# Reshaping a helical minibinder against an actinomycete nitroreductase

Target, a nitroreductase from Actinomycetes: MTPHTMSVAEAIRTRRTVRHYRPDPIPAATLDTLLALAIEAPTSWNLQDRSIVAVTSDEGREALAWATGGQPQPQEAPLMLVFVAEPLSWRDDHSDVYDQARRSGAWNEEFVTMFSAASQAFQTDLEERGLLREYAVKDAMIAASYVMLAATEMGLATSPMNGWDETKVKKTIGIGDRDDLAIALLMSVGYPAEERRHPGRRAQERNVFHESYGSPGNTCTSS

Starting binder, 64 residues long: LTQVEEFMLQMPNTATRVRVLRRMLEFLRNAGSRNSPVTQEVIRQAERALRVYERQLRREEAAQ

The binding site lay on a mostly helical stretch of the target from Glu109 to Arg129, joined by Trp45 from a loop. Its middle was largely nonpolar, with Phe111, Met114, Phe115, Phe122 and the small side chains of Ala117, Ala118 and Ala121. Glu109 and Glu110 marked one end, and Asp125, Glu128 and Arg129 the other. All three helices of the binder contributed contacts.

All structures and binding effects described here were predicted by computer, and none was measured at the bench. Mutations always refer to the binder. Each variant was built from, and compared with, the best design up to that point, called the parent sequence.

## 1. F7M/R23K

Predicted affinity rose with F7M/R23K. On the binder's first helix, Phe7 had rested against the target's Trp45, Met114 and Ala118. Met7 kept Trp45 and Met114 but reached Phe115 in place of Ala118, so a flexible chain may have fitted this nonpolar patch better than a rigid ring.

On the second helix, Lys23 did what the arginine had done, lying along the target's Ala121, Thr124 and Asp125 and forming salt bridges with Asp125 and Glu128. The binder's Arg19 also settled against Asp125. Neither mutation could be credited alone, and both entered the parent sequence.

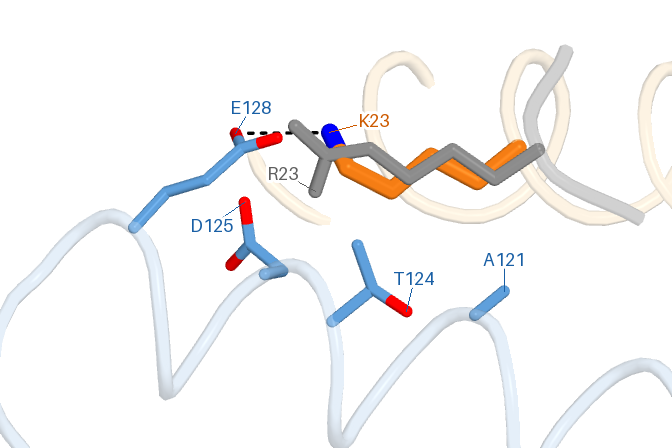
R23K beside the target's Ala121, Thr124, Asp125 and Glu128, with the old side chain in gray, the new one in orange and target residues in blue. In every panel, a dashed line is a polar contact in that particular model; the description keeps to bonds found in a majority of the models.

## 2. R19Y/K23D

The R19Y/K23D variant underperformed badly in silico. In the parent sequence, Arg19 had paired with the target's Asp125, and Lys23 with both Asp125 and Glu128. The variant could not be placed on the target with confidence, so its contacts were unknown. Removing both positive charges and adding a negative one opposite an acidic patch was a likely cause. The parent sequence was retained.

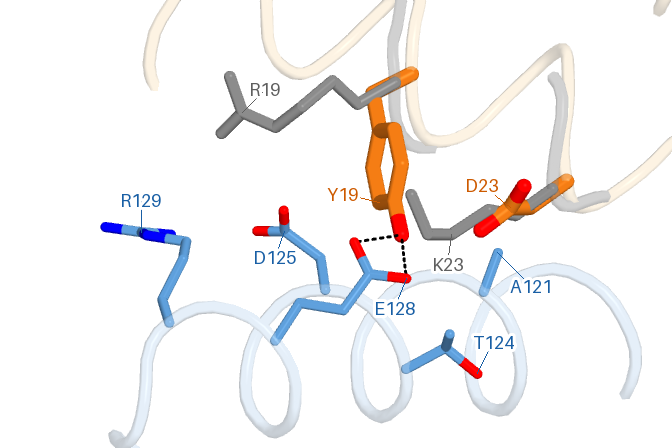
R19Y and K23D with the target's Ala121, Thr124, Asp125, Glu128 and Arg129.

## 3. T16F/E61Q

T16F/E61Q was expected to help binding. Thr16, on the second helix, had made no lasting contact, whereas Phe16 lay against the target's Phe122 and Asp125. Position 61, on the third helix, had no persistent contact as either residue. The new aromatic pairing was therefore the likelier source of the gain, although the mutations were not tested apart.

There were losses too: the binder's Val20 left Phe122, Arg19 no longer lay against Asp125 despite keeping its salt bridge, and Lys23 gave up its salt bridge to Asp125. Both mutations were carried forward.

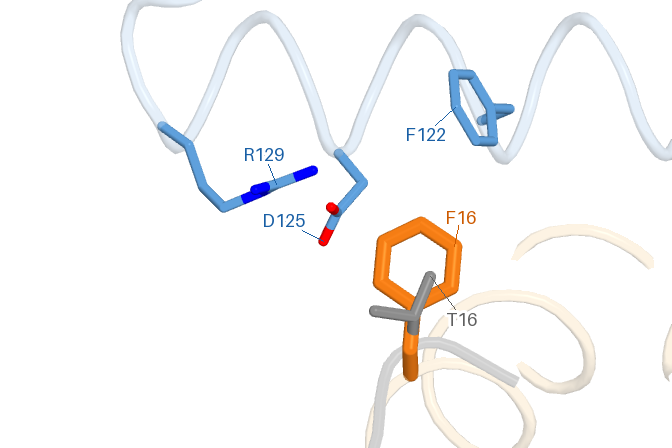
T16F near the target's Phe122, Asp125 and Arg129.

## 4. Q3A

Q3A left predicted affinity essentially unchanged. Gln3, on the first helix, had touched the target's Phe111 and hydrogen-bonded to its backbone. Ala3 gave up both interactions and met Met114 instead, while the binder's Phe16 slipped off Asp125. The hydrogen bond was apparently dispensable, perhaps because a polar group must shed bound water to form one. The parent sequence kept Gln3.

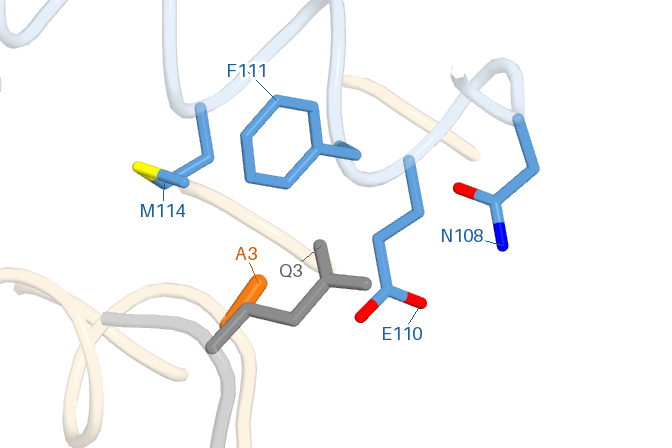
Q3A among the target's Asn108, Glu110, Phe111 and Met114.

## 5. V20F/K23Y

With V20F/K23Y, predicted affinity fell. Val20, on the second helix, had only grazed the target's Ala121, while Phe20 spread across Trp45, Ala118, Ala121 and Phe122. At the same time, the binder's Met11 lost its contact with Phe122. Tyr23 covered Ala121, Thr124 and Asp125 but could not replace the lysine's salt bridge to Glu128.

The lost charge, crowding by the new ring at position 20, or both may have outweighed the broader contact. Neither mutation was kept.

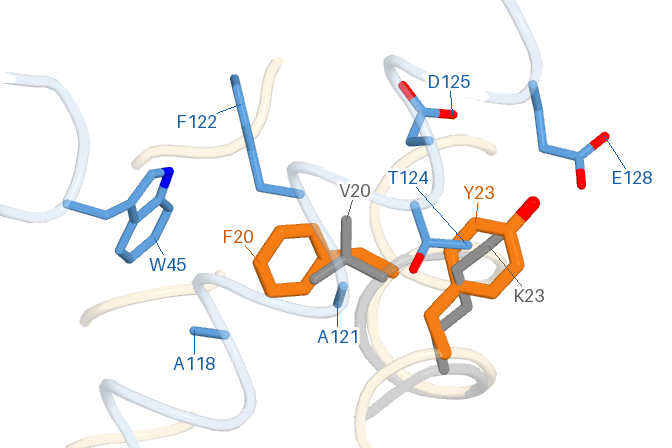
V20F and K23Y against the target's Trp45, Ala118, Ala121, Phe122, Thr124, Asp125 and Glu128.

## 6. F16H/R19Q

F16H/R19Q was expected to hurt binding severely. His16, smaller and more polar than phenylalanine, held neither of the old contacts with the target's Phe122 and Asp125. Gln19 reduced the salt bridge with Asp125 to a hydrogen bond, and the binder's Met11 came away from Trp45.

Arg19 had sat near the target's like-charged Arg129, but relieving that proximity evidently did not make up for the losses. The parent sequence stood.

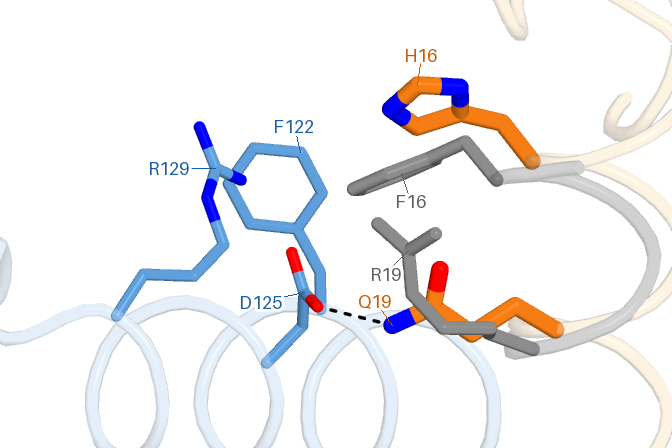
F16H and R19Q facing the target's Phe122, Asp125 and Arg129.

## 7. Q3V

The single mutation Q3V outperformed the parent sequence in silico. Val3 gave up the glutamine's hydrogen bond to the target's backbone, but it stayed against Phe111 and added Glu110 and Met114. Alanine had reached only Met114 and had broken even. Together, these variants suggested that the position rewarded a nonpolar side chain large enough to span Phe111 and Met114. Val3 joined the parent sequence.

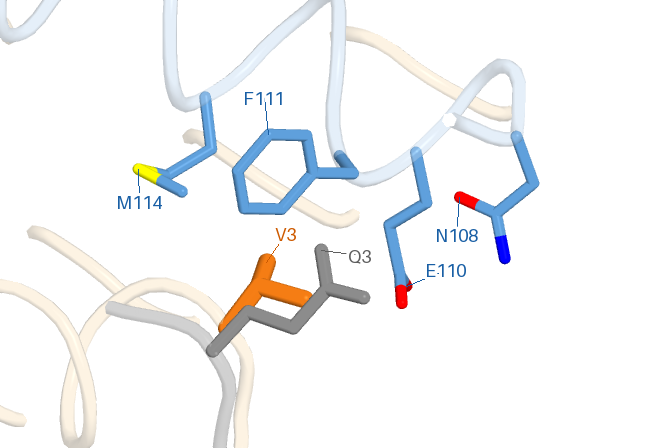
Q3V with the target's Asn108, Glu110, Phe111 and Met114.

## 8. V3Q/M7I

Predicted affinity dropped sharply for V3Q/M7I. Restoring Gln3 brought back the hydrogen bond to the target's Phe111 but lost the contacts with Glu110 and Met114, undoing the previous gain.

Ile7 touched the same Trp45, Met114 and Phe115 as methionine, so its contacts did not explain any further loss. Its stiffer, branched shape may have fitted them less well. Val3 and Met7 stayed in place.

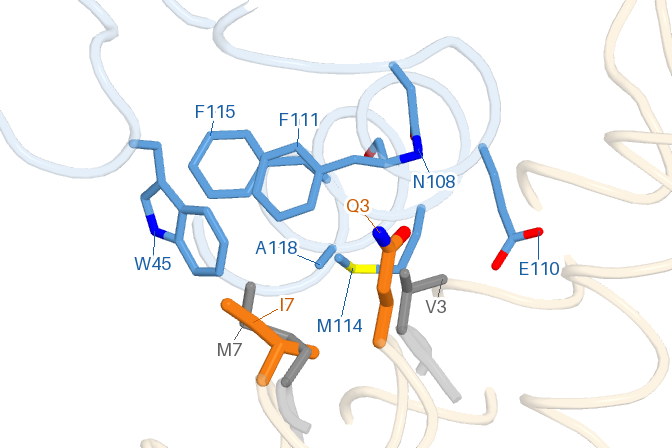
V3Q and M7I beside the target's Trp45, Asn108, Glu110, Phe111, Met114, Phe115 and Ala118.

## 9. V20L/E41K

V20L/E41K raised predicted affinity. Where valine had scarcely reached the target's Ala121, Leu20 lay against both Ala121 and Phe122, adding nonpolar contact with less bulk than the phenylalanine tried earlier.

On the third helix, Glu41 had sat close to the target's Glu110, a pairing of like charges. Lys41 instead ran alongside Glu110 and formed a salt bridge with it. Either change could plausibly have helped, and both passed into the parent sequence.

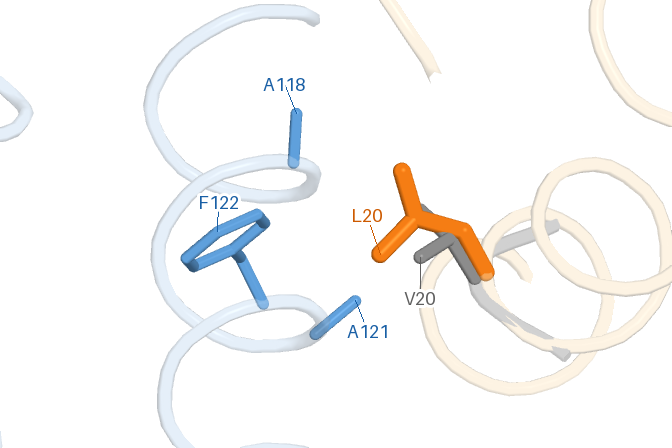
V20L next to the target's Ala118, Ala121 and Phe122.

## 10. F27M/Q45M

F27M/Q45M underperformed in silico. Phe27, on the second helix, had covered the target's Ala117 and Gln120, but Met27 touched only Gln120. On the third helix, the binder's Met45 still met Glu110 but lacked the glutamine's hydrogen bond to it. Uncovering Ala117 and depriving a carboxylate of a polar partner were both possible costs. The variant was set aside.

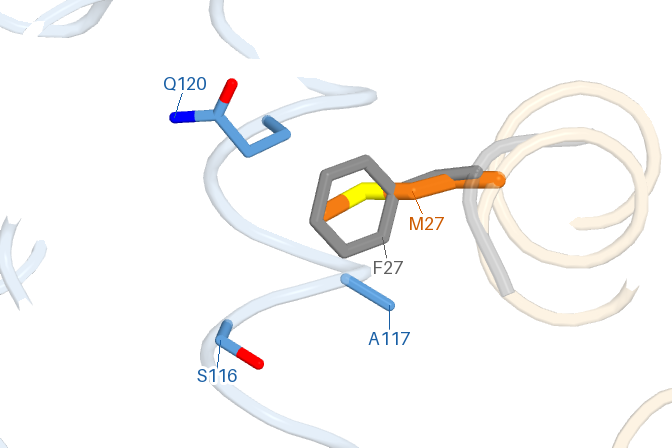
F27M near the target's Ser116, Ala117 and Gln120.

## 11. F16E/K41N

A steep fall in predicted affinity followed F16E/K41N. Glu16 abandoned the contact with the target's Phe122 and put a negative charge near Asp125. Asn41 offered Glu110 a hydrogen bond in place of the salt bridge.

As in the variant carrying His16, the binder's Met11 also lost Trp45, hinting that Phe16 helped to seat the neighboring loop. Both of those variants carried a second mutation, however, so this remained an inference. The parent sequence was unchanged.

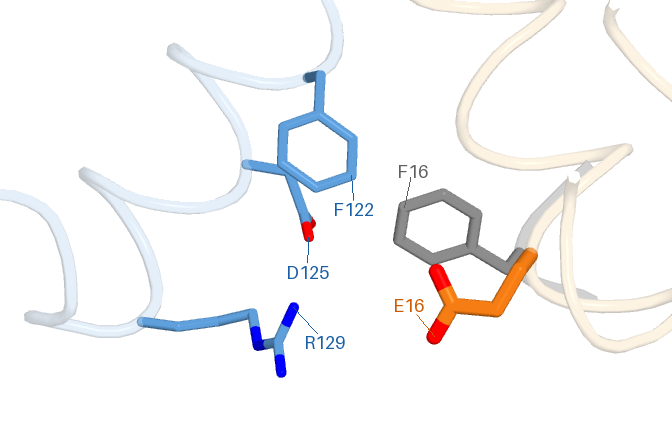
F16E opposite the target's Phe122, Asp125 and Arg129.

## 12. L28Y

On its own, L28Y was expected to hurt binding. Leu28, on the second helix, had rested on the target's Ala117. Tyr28 kept that contact and added a hydrogen bond to the backbone of Thr113, so the contacts alone did not account for the decline. The larger ring may have been awkward to accommodate, or its hydroxyl costly to bury. Leu28 was retained.

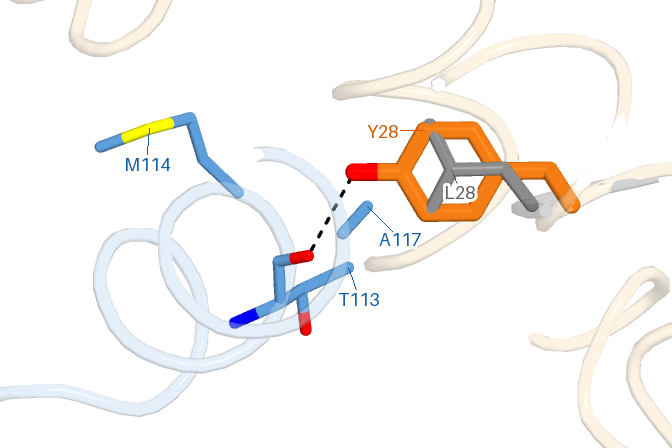
L28Y with the target's Thr113, Met114 and Ala117.

## 13. F27I/T39Y

F27I/T39Y performed about as well as the parent sequence in silico. Ile27 preserved the contacts with the target's Ala117 and Gln120 and also reached Ala121. Tyr39, on the third helix, touched Thr113 just as threonine had. Both positions seemed tolerant, although opposing effects could have canceled out. Neither mutation was adopted.

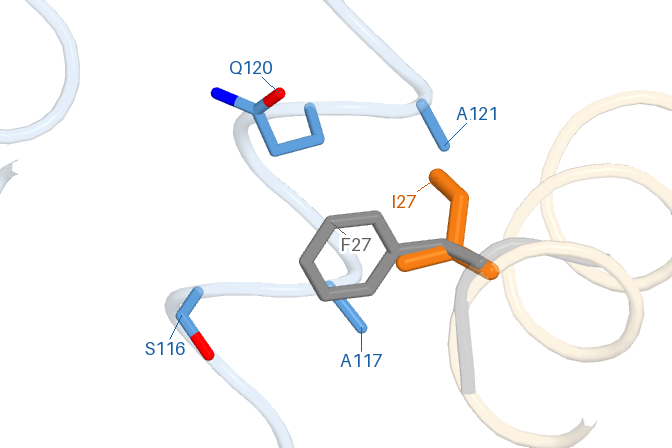
F27I over the target's Ser116, Ala117, Gln120 and Ala121.

## 14. L28M/K41P

Predicted affinity declined with L28M/K41P. Met28 lay on the target's Ala117 as leucine had. Pro41, however, lost all steady contact, including the salt bridge to Glu110, and the binder's Val38 also parted from Glu110. Proline lacks the backbone NH that a helix uses for hydrogen bonding, so it may have distorted the third helix as well. That made K41P the likelier cause, though it was not isolated. The parent sequence remained.

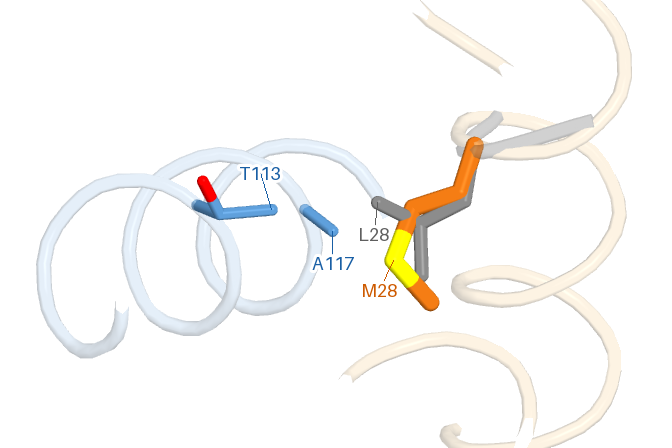
L28M beside the target's Thr113 and Ala117.

## 15. F27Y

F27Y made no appreciable difference to predicted affinity. Tyr27 covered the target's Ala117 and Gln120 as phenylalanine had, and its hydroxyl found no steady partner. As with isoleucine, keeping those contacts may have been enough. Phe27 stayed in the parent sequence.

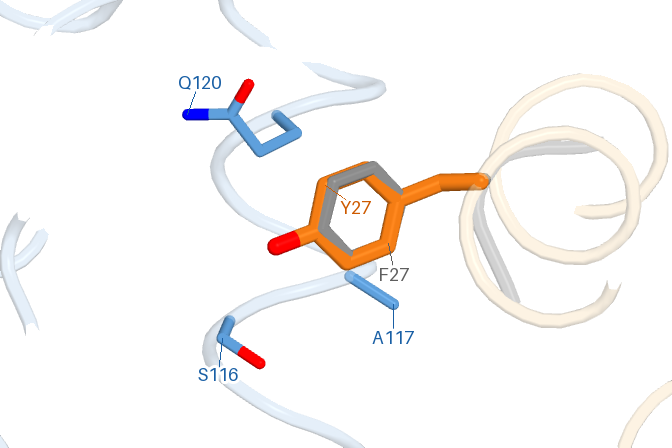
F27Y alongside the target's Ser116, Ala117 and Gln120.

## The resulting design

The best design was variant 9, which carried Q3V/F7M/T16F/V20L/R23K/E41K/E61Q relative to the start. It far outperformed the starting binder in silico, and its interface was predicted with confidence.

Final sequence: LTVVEEMMLQMPNTAFRVRLLRKMLEFLRNAGSRNSPVTQKVIRQAERALRVYERQLRREQAAQ

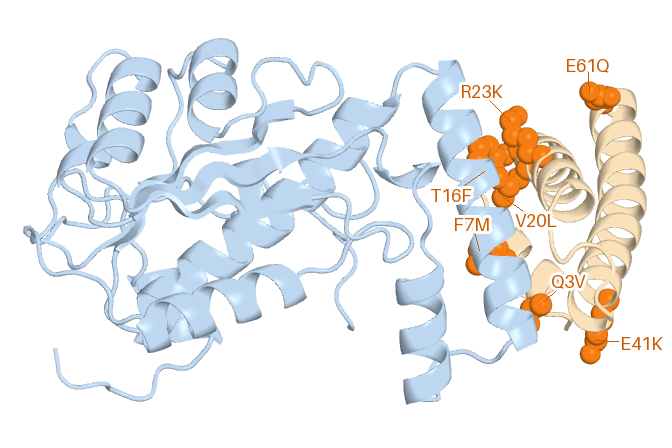
The whole final complex, with the target in pale blue, the binder in pale orange and side chains that differ from the start as orange spheres.

## What the predictions favored

Across the middle of the site, the predictions favored well-fitted nonpolar side chains. The binder's Val3 spanned the target's Phe111 and Met114, and Met7 met Trp45, Met114 and Phe115. The binder's Met11, Phe16 and Leu20 gathered around the target's Phe122. Leucine was preferred to tyrosine at binder position 28, whereas position 27 appeared to accept phenylalanine, tyrosine or isoleucine, all of which covered Ala117. The binder's Met24, Val38 and Val42 added nonpolar contact but were never varied.

At the acidic ends, the favored designs supplied positive charge: binder Arg19 for the target's Asp125, Lys23 for Glu128, and Lys41 for Glu110, which also took a hydrogen bond from the binder's Gln45. Most of this evidence came from paired mutations, so it supported the pattern more firmly than any one residue.

The predictions argued against acidic residues facing those carboxylates, giving up the salt bridges, polar replacements for Phe16, and proline within the third helix. They also cautioned against treating every new contact as a gain, since variants with bulky rings at binder position 20 or 28 made new interactions and still lost predicted affinity.